Nanobody substitutions against a chloramphenicol acetyltransferase

The target is a chloramphenicol acetyltransferase from Bacteroidota: MHTKLDIFTWNRKEVFQFFKDFDEPYFGITAEVDVTKAYATAKEMGTSFFLFYLHKSLGAVNRLEPFRYRLVDDEILIYDHIHASATVNREDRTFGYSFMIFDEDFQVFEQNAISEISRIRTTTNLFPERNGVDAVHYSSLPWVKFTSLSHARRYRNGDSVPKISFGKMTTDDHVRTMPCSVHVHHGLVDGKDVGDYFELFQELLDGK

The starting binder is a 112-residue nanobody: EVQLVESGGGLVQAGGSLRLSCVASGIDFDLFDMAWYRQPPGNERDWVATILSRVIKYADSVKGRFTVSRDNAKNTLYLQMNSLEPEDTATYYCWDFFFDIWGQGTLVTVSS

A model of the two together, with the target as the first chain:
């Protein structure tokens, strides 16, 4: 469900028009997040640490209007709810894209995610039946504590879907950190909005 | 370094039992989405069982004879194998979905 943004009254109209015609209108910010408490909480709950922090990231996304903007057929749409399209590995080193329906209730989100993981594990398709723009494209690189990251993107089609990636968790003196990379369309999202994302994501990881 | 190490394989007579262990090391694993596979001599790797959250699914050929369990405190996934048959002879592997890694395997030989 979405509404149309009125570009003519939008205070970012000229910024959007400047960036929309770039060959590469995206920018990326990588920062570390403290997952010490989130990891402990997931362990106490007996759930996946990956699904737990994915839910908190998506919670931050859904609370920040610029992250819910999508460019569709030269219009900016504001989606009410954003879901997760996370890559899911298969045993043969292939992967599939999931479409994990967001819910504020983690247990409901977890059930949606498990259903998608199970589907991908029993099929060979790359894409789910539902593959809308009302998602964030998530990937995990648990083998690499990256300091920067870049993505393959389809620039010609006006791709506006944010990409968020997580790296290797490490522990130093009882503090657990992992890198988080956020790539967004600069016509829709500013650096301050990404800053707000990181602040809110950290609060949600900490259970606040 | 992230590793999975299987153990507990060996030679057993038909009808016997073995318990395999898969110990995860390098970081704390949640053991949330893992699987057991086996590779009979000269054949492809076959699925044995998967644990995803609290749901365990088994291949039809092992249902009722094999049981998966996990001990998160020890970072260990187990495969209890009962009523073993010569057709169960294989190298057994554990696999972690999230890290996309395999163990090195442990050989189980079931004699007549």
């Amino acid at each position: 469900m979405h509404t149309k943004l009125d570009i003519f009254t939008w205070n970012r109209k000229e910024v959007f028009q400047f960036f929309k015609d770039f060959d590469e209108p995206y920018f990326g910010i990588t920062a570390e997040v403290d997952v010490t408490k989130a990891y402990a909480t997931a362990k106490e709950m007996g759930t996946s640490f990956f699904l737990f922090y994915l839910h908190k990231s998506l919670g931050a996304v859904n609370r920040l209007e610029p992250f819910r903007y999508r460019l569709v057929d030269d219009e900016i749409l504001i989606y009410d709810h954003i879901h997760a399209s996370a890559t899911v590995n298969r045993e043969d080193r292939t992967f599939g894209y999931s479409f994990m329906i967001f819910d504020e209730d983690f247990q409901v989100f977890e059930q949606n995610a498990i259903s998608e993981i199970s589907r991908i594990r029993t099929t060979t398709n790359l894409f789910p039946e539902r593959n809308g723009v009302d998602a964030v494209h998530y990937s995990s690189l648990p083998w690499v504590k990256f300091t920067s990251l870049s993505h393959a993107r389809r620039y010609r089609n006006g791709d506006s879907v944010p990409k968020i990636s997580f790296g290797k968790m490490t522990t130093d003196d009882h503090v657990r950190t992992m890198p988080c990379s956020v790539h967004v369309h600069h016509g829709l999202v500013d650096g301050k909005d990404v800053g707000d994302y990181f602040e809110l994501f950290q609060e949600l990881l900490d259970g606040k | 370094e992230v590793q999975l190490v299987e153990s507990g394989g060996g030679l057993v007579q038909a009808g016997g039992s073995l318990r395999l262990s898969c110990v995860a090391s390098g970081i704390d694993f949640d053991l949330f989405d893992m699987a057991w596979y086996r590779q009979p001599p000269g054949n492809e790797r076959d699925w044995v069982a998967t644990i995803l959250s609290r749901v365990i699914k088994y291949a039809d050929s092992v249902k009722g004879r094999f049981t998966v369990s996990r001990d998160n405190a020890k970072n260990t996934l187990y495969l209890q194998m009962n009523s073993l048959e010569p057709e169960d002879t294989a190298t057994y592997y554990c696999w972690d979905f999230f890290f996309d890694i395999w163990g090195q395997g442990t050989l189980v030989t079931v004699s007549s």

At the site, the binder's CDR1 loop lies along target residues Tyr39 to Leu51, CDR2 meets the target helix bearing Ile114 and Ile117, and CDR3 reaches the target's Val88 to Glu91 stretch, Pro142 and Trp143. Numbering is sequential along each chain and follows no antibody scheme. All structures and outcomes here are computed, not measured. Each variant is built on and compared with the incumbent, the best design so far.

Binder Ser53 rests against target Ile114, while Phe99 touches target Pro142 and makes a backbone hydrogen bond to target Trp143. What happens to binding when the binder carries p.Ser53Phe/p.Phe99Trp?

Prediction: Binding probably deteriorates sharply, so the starting design stays. Phe53 adds contacts with target Ser48, Leu51 and Glu110, and Trp99 packs against target Trp143, but binder Phe32 loses target Leu51. The larger rings may disturb the fit despite touching more.

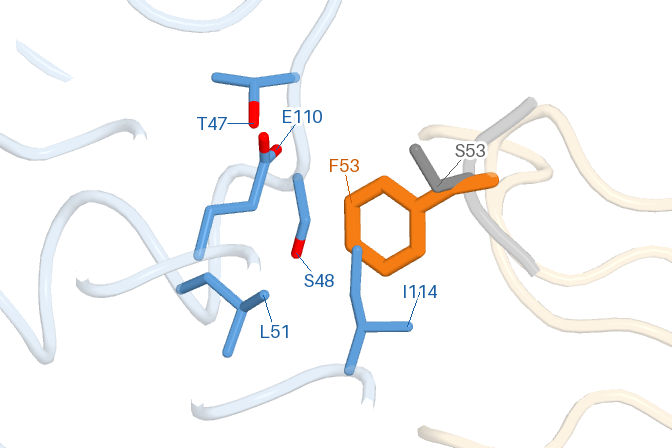
The p.Ser53Phe substitution near target Ser48, Leu51 and Ile114, with the old side chain gray, the new one orange and target residues blue. Only one of the repeated predictions is pictured each time, with dashes for its possible hydrogen bonds; the description keeps to bonds found in a majority of the models.

Binder Phe29 makes a backbone hydrogen bond to target Lys43, and Phe97 lies against target Val88, Asn89 and Arg121. Would p.Phe29Ala/p.Phe97Leu be considered an affinity-maturing change?

Prediction: Yes, modelled affinity matures, and both substitutions carry forward. Ala29 has no lasting contact. Leu97 keeps target Val88, Arg121 and the backbone bond to Asn89. New hydrogen bonds join binder Tyr37 to target Arg121 and binder Ser53 to target Thr47 and Ser48, although binder Asp33 loses its salt bridge to target Arg121. Smaller side chains may let the binder settle better, but neither substitution is tested alone.

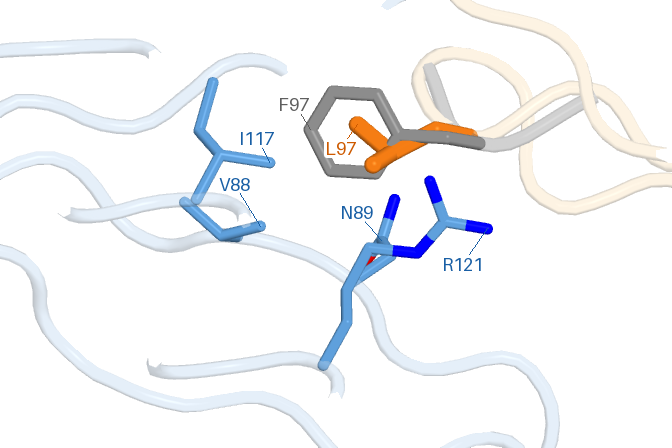
The p.Phe97Leu substitution beside target Val88, Asn89 and Arg121.

In CDR3, Phe98 sits against target Phe50, Ser140 and Pro142, and Phe99 shares that proline. Briefly: p.Phe98Tyr/p.Phe99Gly and binding?

Prediction: The pair is expected to impair it, and the incumbent stays. Both backbone bonds survive, but Tyr98 packs only against target Phe50 and Gly99 has no side chain. Uncovering target Pro142 is a plausible cost.

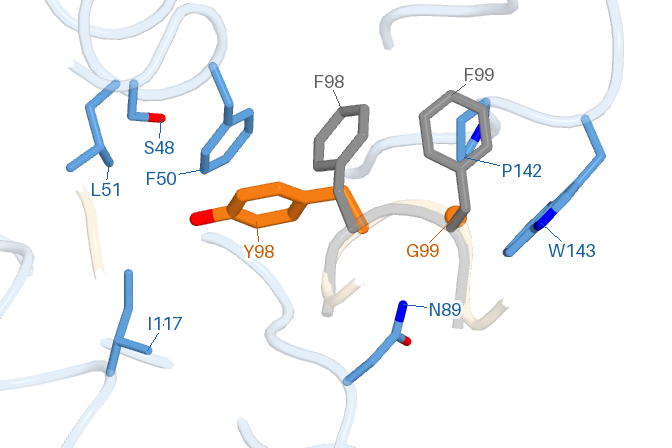
The p.Phe98Tyr/p.Phe99Gly pair near target Phe50, Pro142 and Trp143.

Binder Ser53 now hydrogen-bonds to target Thr47, Ser48 and Glu110. In CDR3, Asp100 touches target Asn89 and forms a salt bridge with target Arg93. Is the p.Ser53Tyr/p.Asp100Tyr variant a stronger binder?

Prediction: No, it is modelled as weaker and is dropped. Tyr53 bonds to target Ser48 and touches target Leu51 and Ile114, while Tyr100 spreads over target Asn89, Arg90, Arg93 and Trp143. Added packing apparently cannot repay the lost salt bridge and serine bonds.

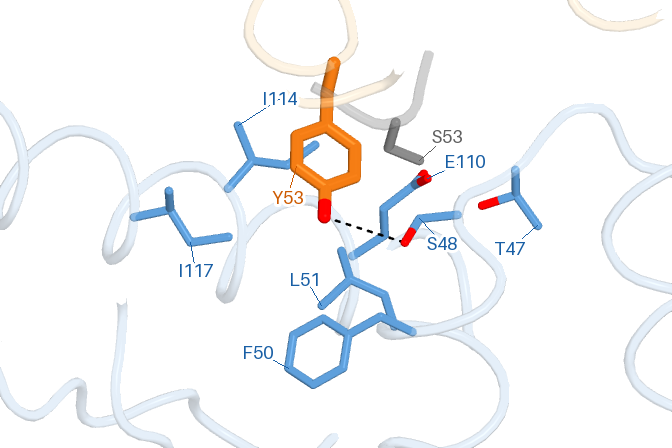
The p.Ser53Tyr substitution among target Thr47, Ser48 and Glu110.

In CDR1, Asp33 only grazes target Ser48, while binder Phe99 covers target Pro142. What happens to binding with p.Asp33Glu/p.Phe99Glu?

Prediction: Binding probably deteriorates greatly, and neither substitution is kept. Glu33 merely brushes target Ser48 and Phe50. Glu99 retains the backbone bond but leaves the proline, whose nonpolar ring is likely a poor partner for a carboxylate.

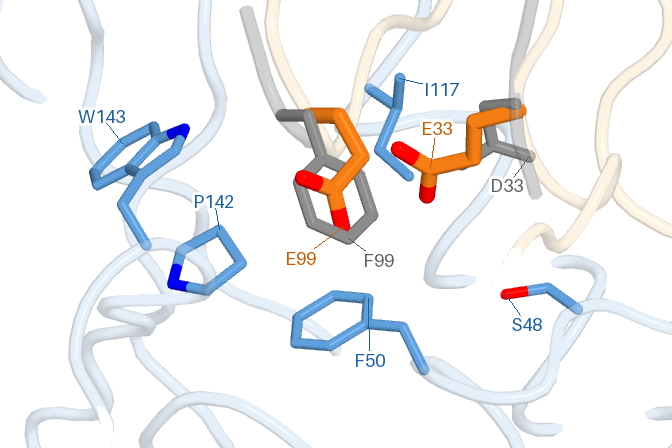
The p.Asp33Glu/p.Phe99Glu pair near target Ser48, Phe50 and Pro142.

In the incumbent, CDR1's Phe32 has no persistent contact, and CDR2's Val55 touches target Ile114. Would p.Phe32Tyr/p.Val55Ile count as affinity maturation?

Prediction: No, computed affinity stays flat, and the incumbent remains. Ile55 preserves the hydrophobic contact, as expected of a conservative swap. Tyr32 meets target Thr47 and Ser48 without evident benefit.

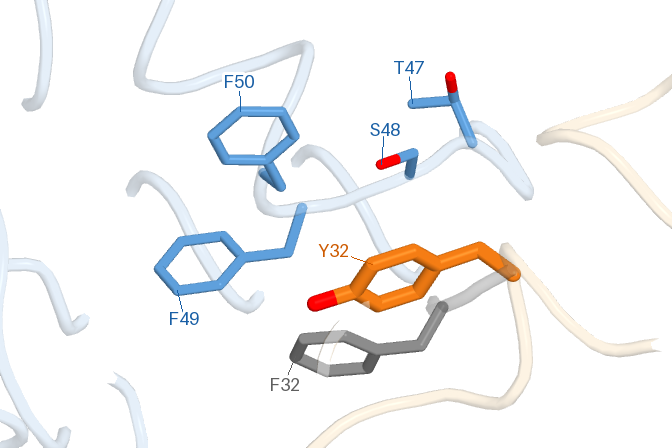
The p.Phe32Tyr substitution beside target Thr47 and Ser48.

Binder Leu97 contacts target Val88 and Arg121, and Phe99 contacts target Pro142. Briefly: p.Leu97Pro/p.Phe99Ile and binding?

Prediction: No appreciable effect is expected, so the pair is not adopted. Pro97 keeps target Arg121, Ile99 keeps target Pro142, and both retain their backbone bonds. Binder Phe32 gains packing as binder Tyr37 and Ser53 lose hydrogen bonds. An aliphatic side chain seems able to serve at 99.

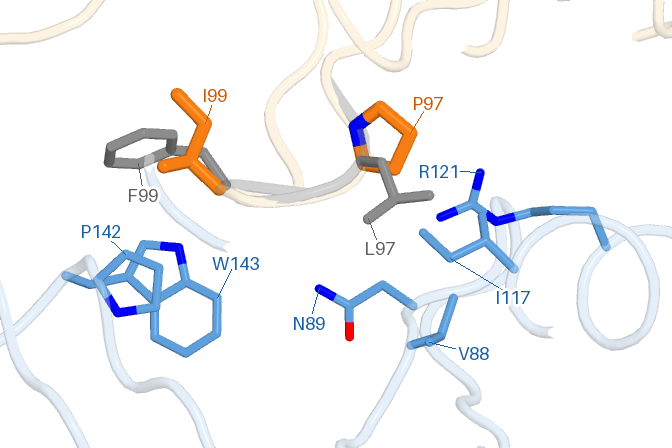
The p.Leu97Pro/p.Phe99Ile pair near target Asn89, Arg121 and Pro142.

In CDR2, Ser53 hydrogen-bonds to target Thr47, Ser48 and Glu110, and Lys57 to target Ser118. Is the p.Ser53Arg/p.Lys57Gln variant a stronger binder?

Prediction: No, it is predicted to be far weaker and is discarded. The binder cannot be placed reliably, so no contacts explain the result. Arginine may simply be too long for the serine's niche.

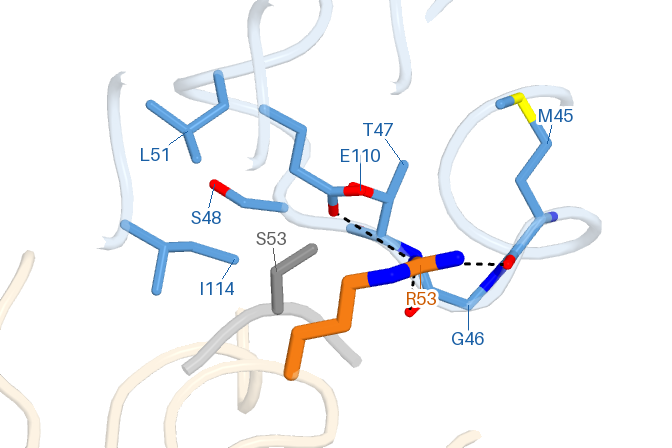
The p.Ser53Arg substitution with target Thr47, Ser48 and Glu110.

In CDR1, Asp28 hydrogen-bonds to target Tyr39 and pairs with the charge of target Lys43, while binder Ser53 holds its polar network. What happens to binding with p.Asp28Arg/p.Ser53Gly?

Prediction: Binding probably deteriorates steeply, leaving the incumbent in place. Arg28 sits near the similarly charged target Arg176, and Gly53 makes no stable contact. Repulsion and lost polar bonds could both contribute.

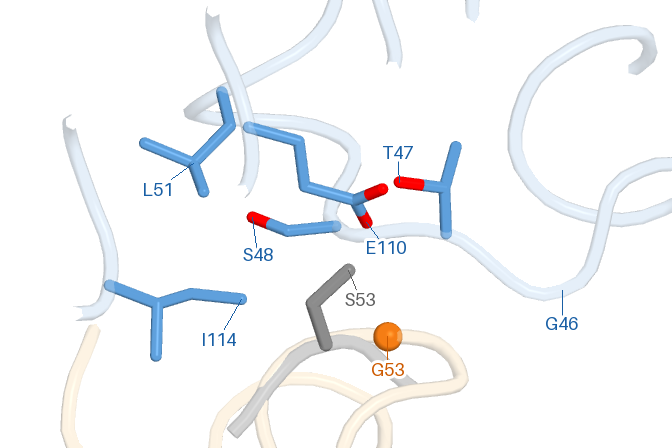
The p.Ser53Gly substitution near target Thr47, Ser48 and Glu110.

In CDR3, Trp95 lies across target Asn89, Arg90, Glu91 and Arg121, and Leu97 against target Val88 and Arg121. Would p.Trp95Gln/p.Leu97Asn mature affinity?

Prediction: No, modelled affinity stays about flat, and the incumbent holds. Gln95 loses steady contact, and Asn97 hydrogen-bonds to the backbone of target Asn89. Binder Asp33 regains its salt bridge to target Arg121, which may offset the lost packing.

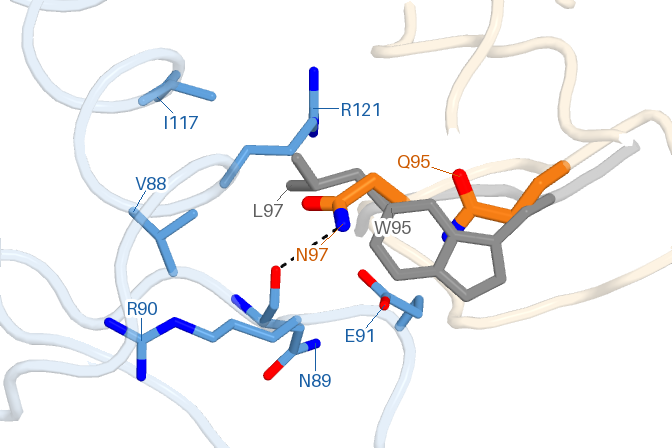
The p.Trp95Gln/p.Leu97Asn pair near target Asn89, Glu91 and Arg121.

Binder Val55 touches target Ile114, and Phe98 touches target Phe50, Ser140 and Pro142. Briefly: p.Val55Thr/p.Phe98Tyr and binding?

Prediction: The pair is expected to impair it severely and is dropped. Both residues keep their packing, and Tyr98 adds a hydrogen bond to target Tyr53. However, binder positions 97 and 98 lose their backbone bonds to target Asn89. That loss, or a polar threonine against target Ile114, may be responsible.

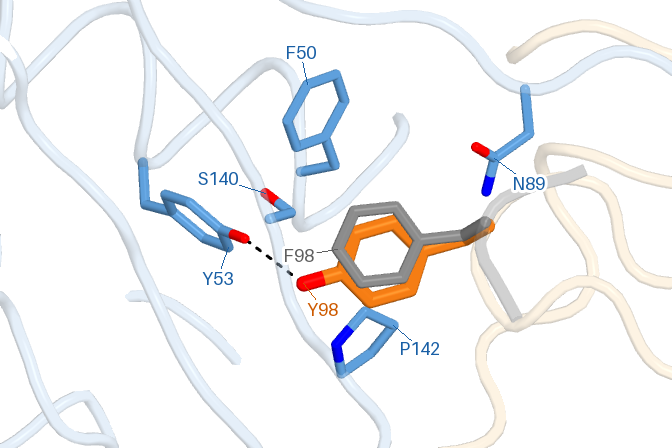
The p.Phe98Tyr substitution among target Phe50, Tyr53 and Asn89.

In CDR2, Arg54 touches target Gly46 and forms a salt bridge with target Glu110, while binder Trp95 spans target Asn89 to Glu91 and Arg121. Is the p.Arg54Gln/p.Trp95Phe variant a stronger binder?

Prediction: No, it is computed to bind about as well, and the incumbent stays. Gln54 disengages and Phe95 keeps only target Glu91. The pose shifts, bringing binder Ile27 against target Tyr39, Met169 and Thr170, perhaps in compensation.

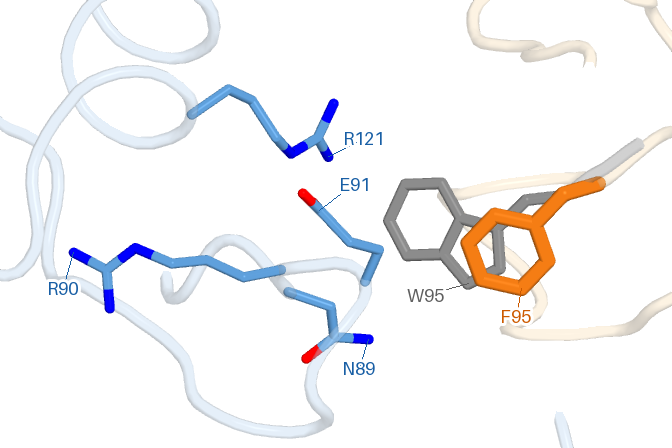
The p.Trp95Phe substitution beside target Arg90, Glu91 and Arg121.

Binder Lys57 hydrogen-bonds to target Ser118, and Phe98 nestles among target Phe50, Ser140 and Pro142. What happens to binding with p.Lys57Thr/p.Phe98Tyr?

Prediction: Binding probably improves, and this variant becomes the incumbent. Thr57 has no regular partner. Tyr98 keeps the packing and the backbone bond to target Asn89, and also touches and hydrogen-bonds to target Tyr53. Since Tyr98 appears in two losing variants too, it may help only when the surrounding contacts survive, and Thr57 may share the credit.

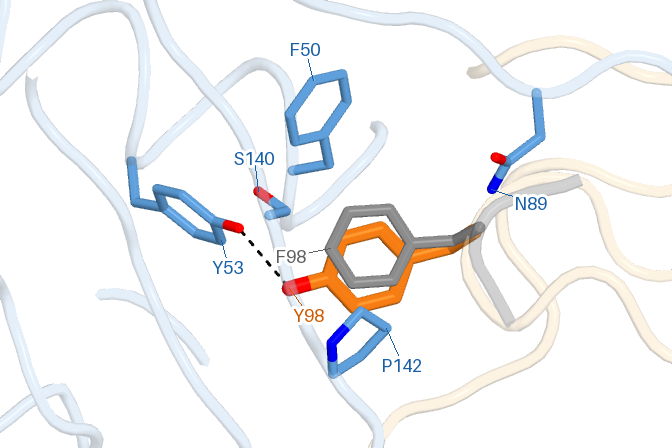
The p.Phe98Tyr substitution with target Tyr53, Asn89 and Pro142.

In CDR2, Leu52 leans on target Ile114 and Ile117, while binder Phe99 still covers target Pro142. Would p.Leu52Ile/p.Phe99Gly be an affinity-maturing change?

Prediction: No, it erodes predicted affinity heavily and is not kept. Ile52 touches the same isoleucines, whereas Gly99 retains only its backbone bond. Lost proline packing and a floppier loop are likely causes, though the altered branching at 52 could also matter.

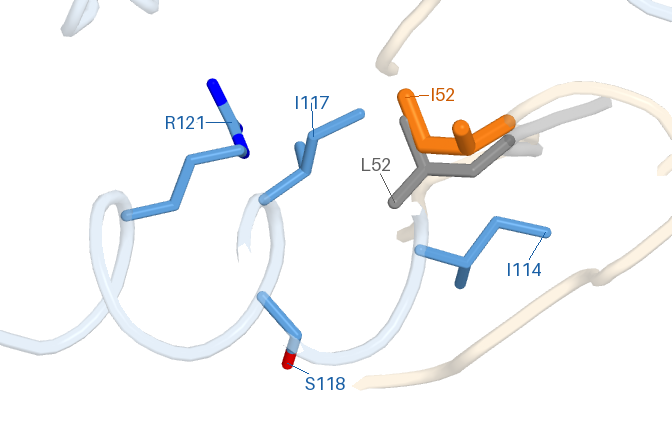
The p.Leu52Ile substitution beside target Ile114 and Ile117.

Binder Phe32 now contacts target Ala42, Lys43, Thr47, Ser48 and Phe49, and Tyr98 contacts target Phe50, Tyr53, Ser140 and Pro142. Briefly: p.Phe32Met/p.Tyr98Gly and binding?

Prediction: The pair is expected to impair it greatly, and the incumbent stands. Met32 reaches only target Gly46, Thr47 and Ser48, and Gly98 keeps just the backbone bond to target Asn89. Removing both rings probably leaves their sites poorly filled.

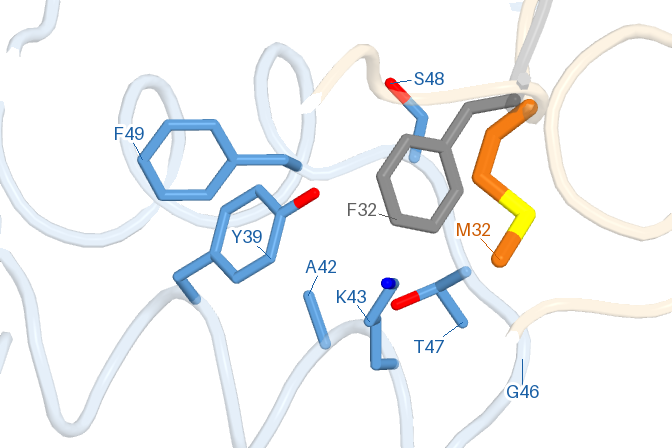
The p.Phe32Met substitution near target Gly46, Thr47 and Ser48.

The best design carries p.Phe29Ala/p.Lys57Thr/p.Phe97Leu/p.Phe98Tyr and is predicted to bind far better than the start: EVQLVESGGGLVQAGGSLRLSCVASGIDADLFDMAWYRQPPGNERDWVATILSRVITYADSVKGRFTVSRDNAKNTLYLQMNSLEPEDTATYYCWDLYFDIWGQGTLVTVSS

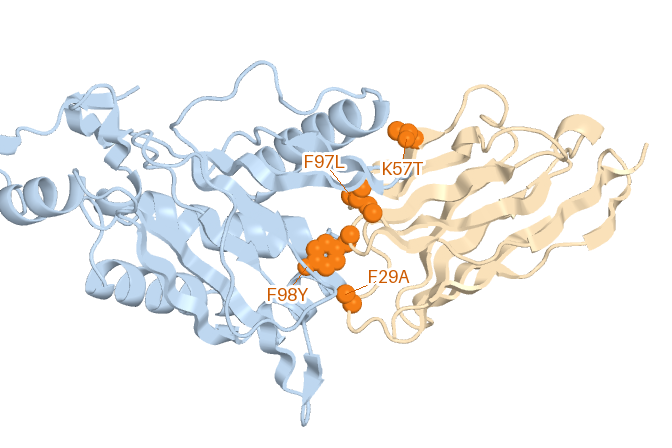
The final complex, with the target pale blue, the binder pale orange and side chains that differ from the start as orange spheres.

Because substitutions come in pairs, preferences at single positions are inferences. In CDR3, the predictions favor backbone bonds to target Asn89 and Trp143, an aromatic ring at 98, and phenylalanine or isoleucine at 99 against target Pro142. Tyrosine at 98 can reach target Tyr53, but its value depends on context. In CDR2, they favor a small hydrogen-bonding serine at 53 and aliphatic residues such as Leu52 and Val55 against target Ile114. An aromatic residue at binder position 32, and Asp100 opposite target Arg93, also look worth keeping. Binder positions 29, 54, 95 and 97 appear more forgiving.

The predictions disfavor variants with bulky residues or glycine at binder position 53, glycine at 98, or glycine, glutamate or tryptophan at 99. They also caution against positive charge near target Arg176 and against trading established polar bonds for extra packing.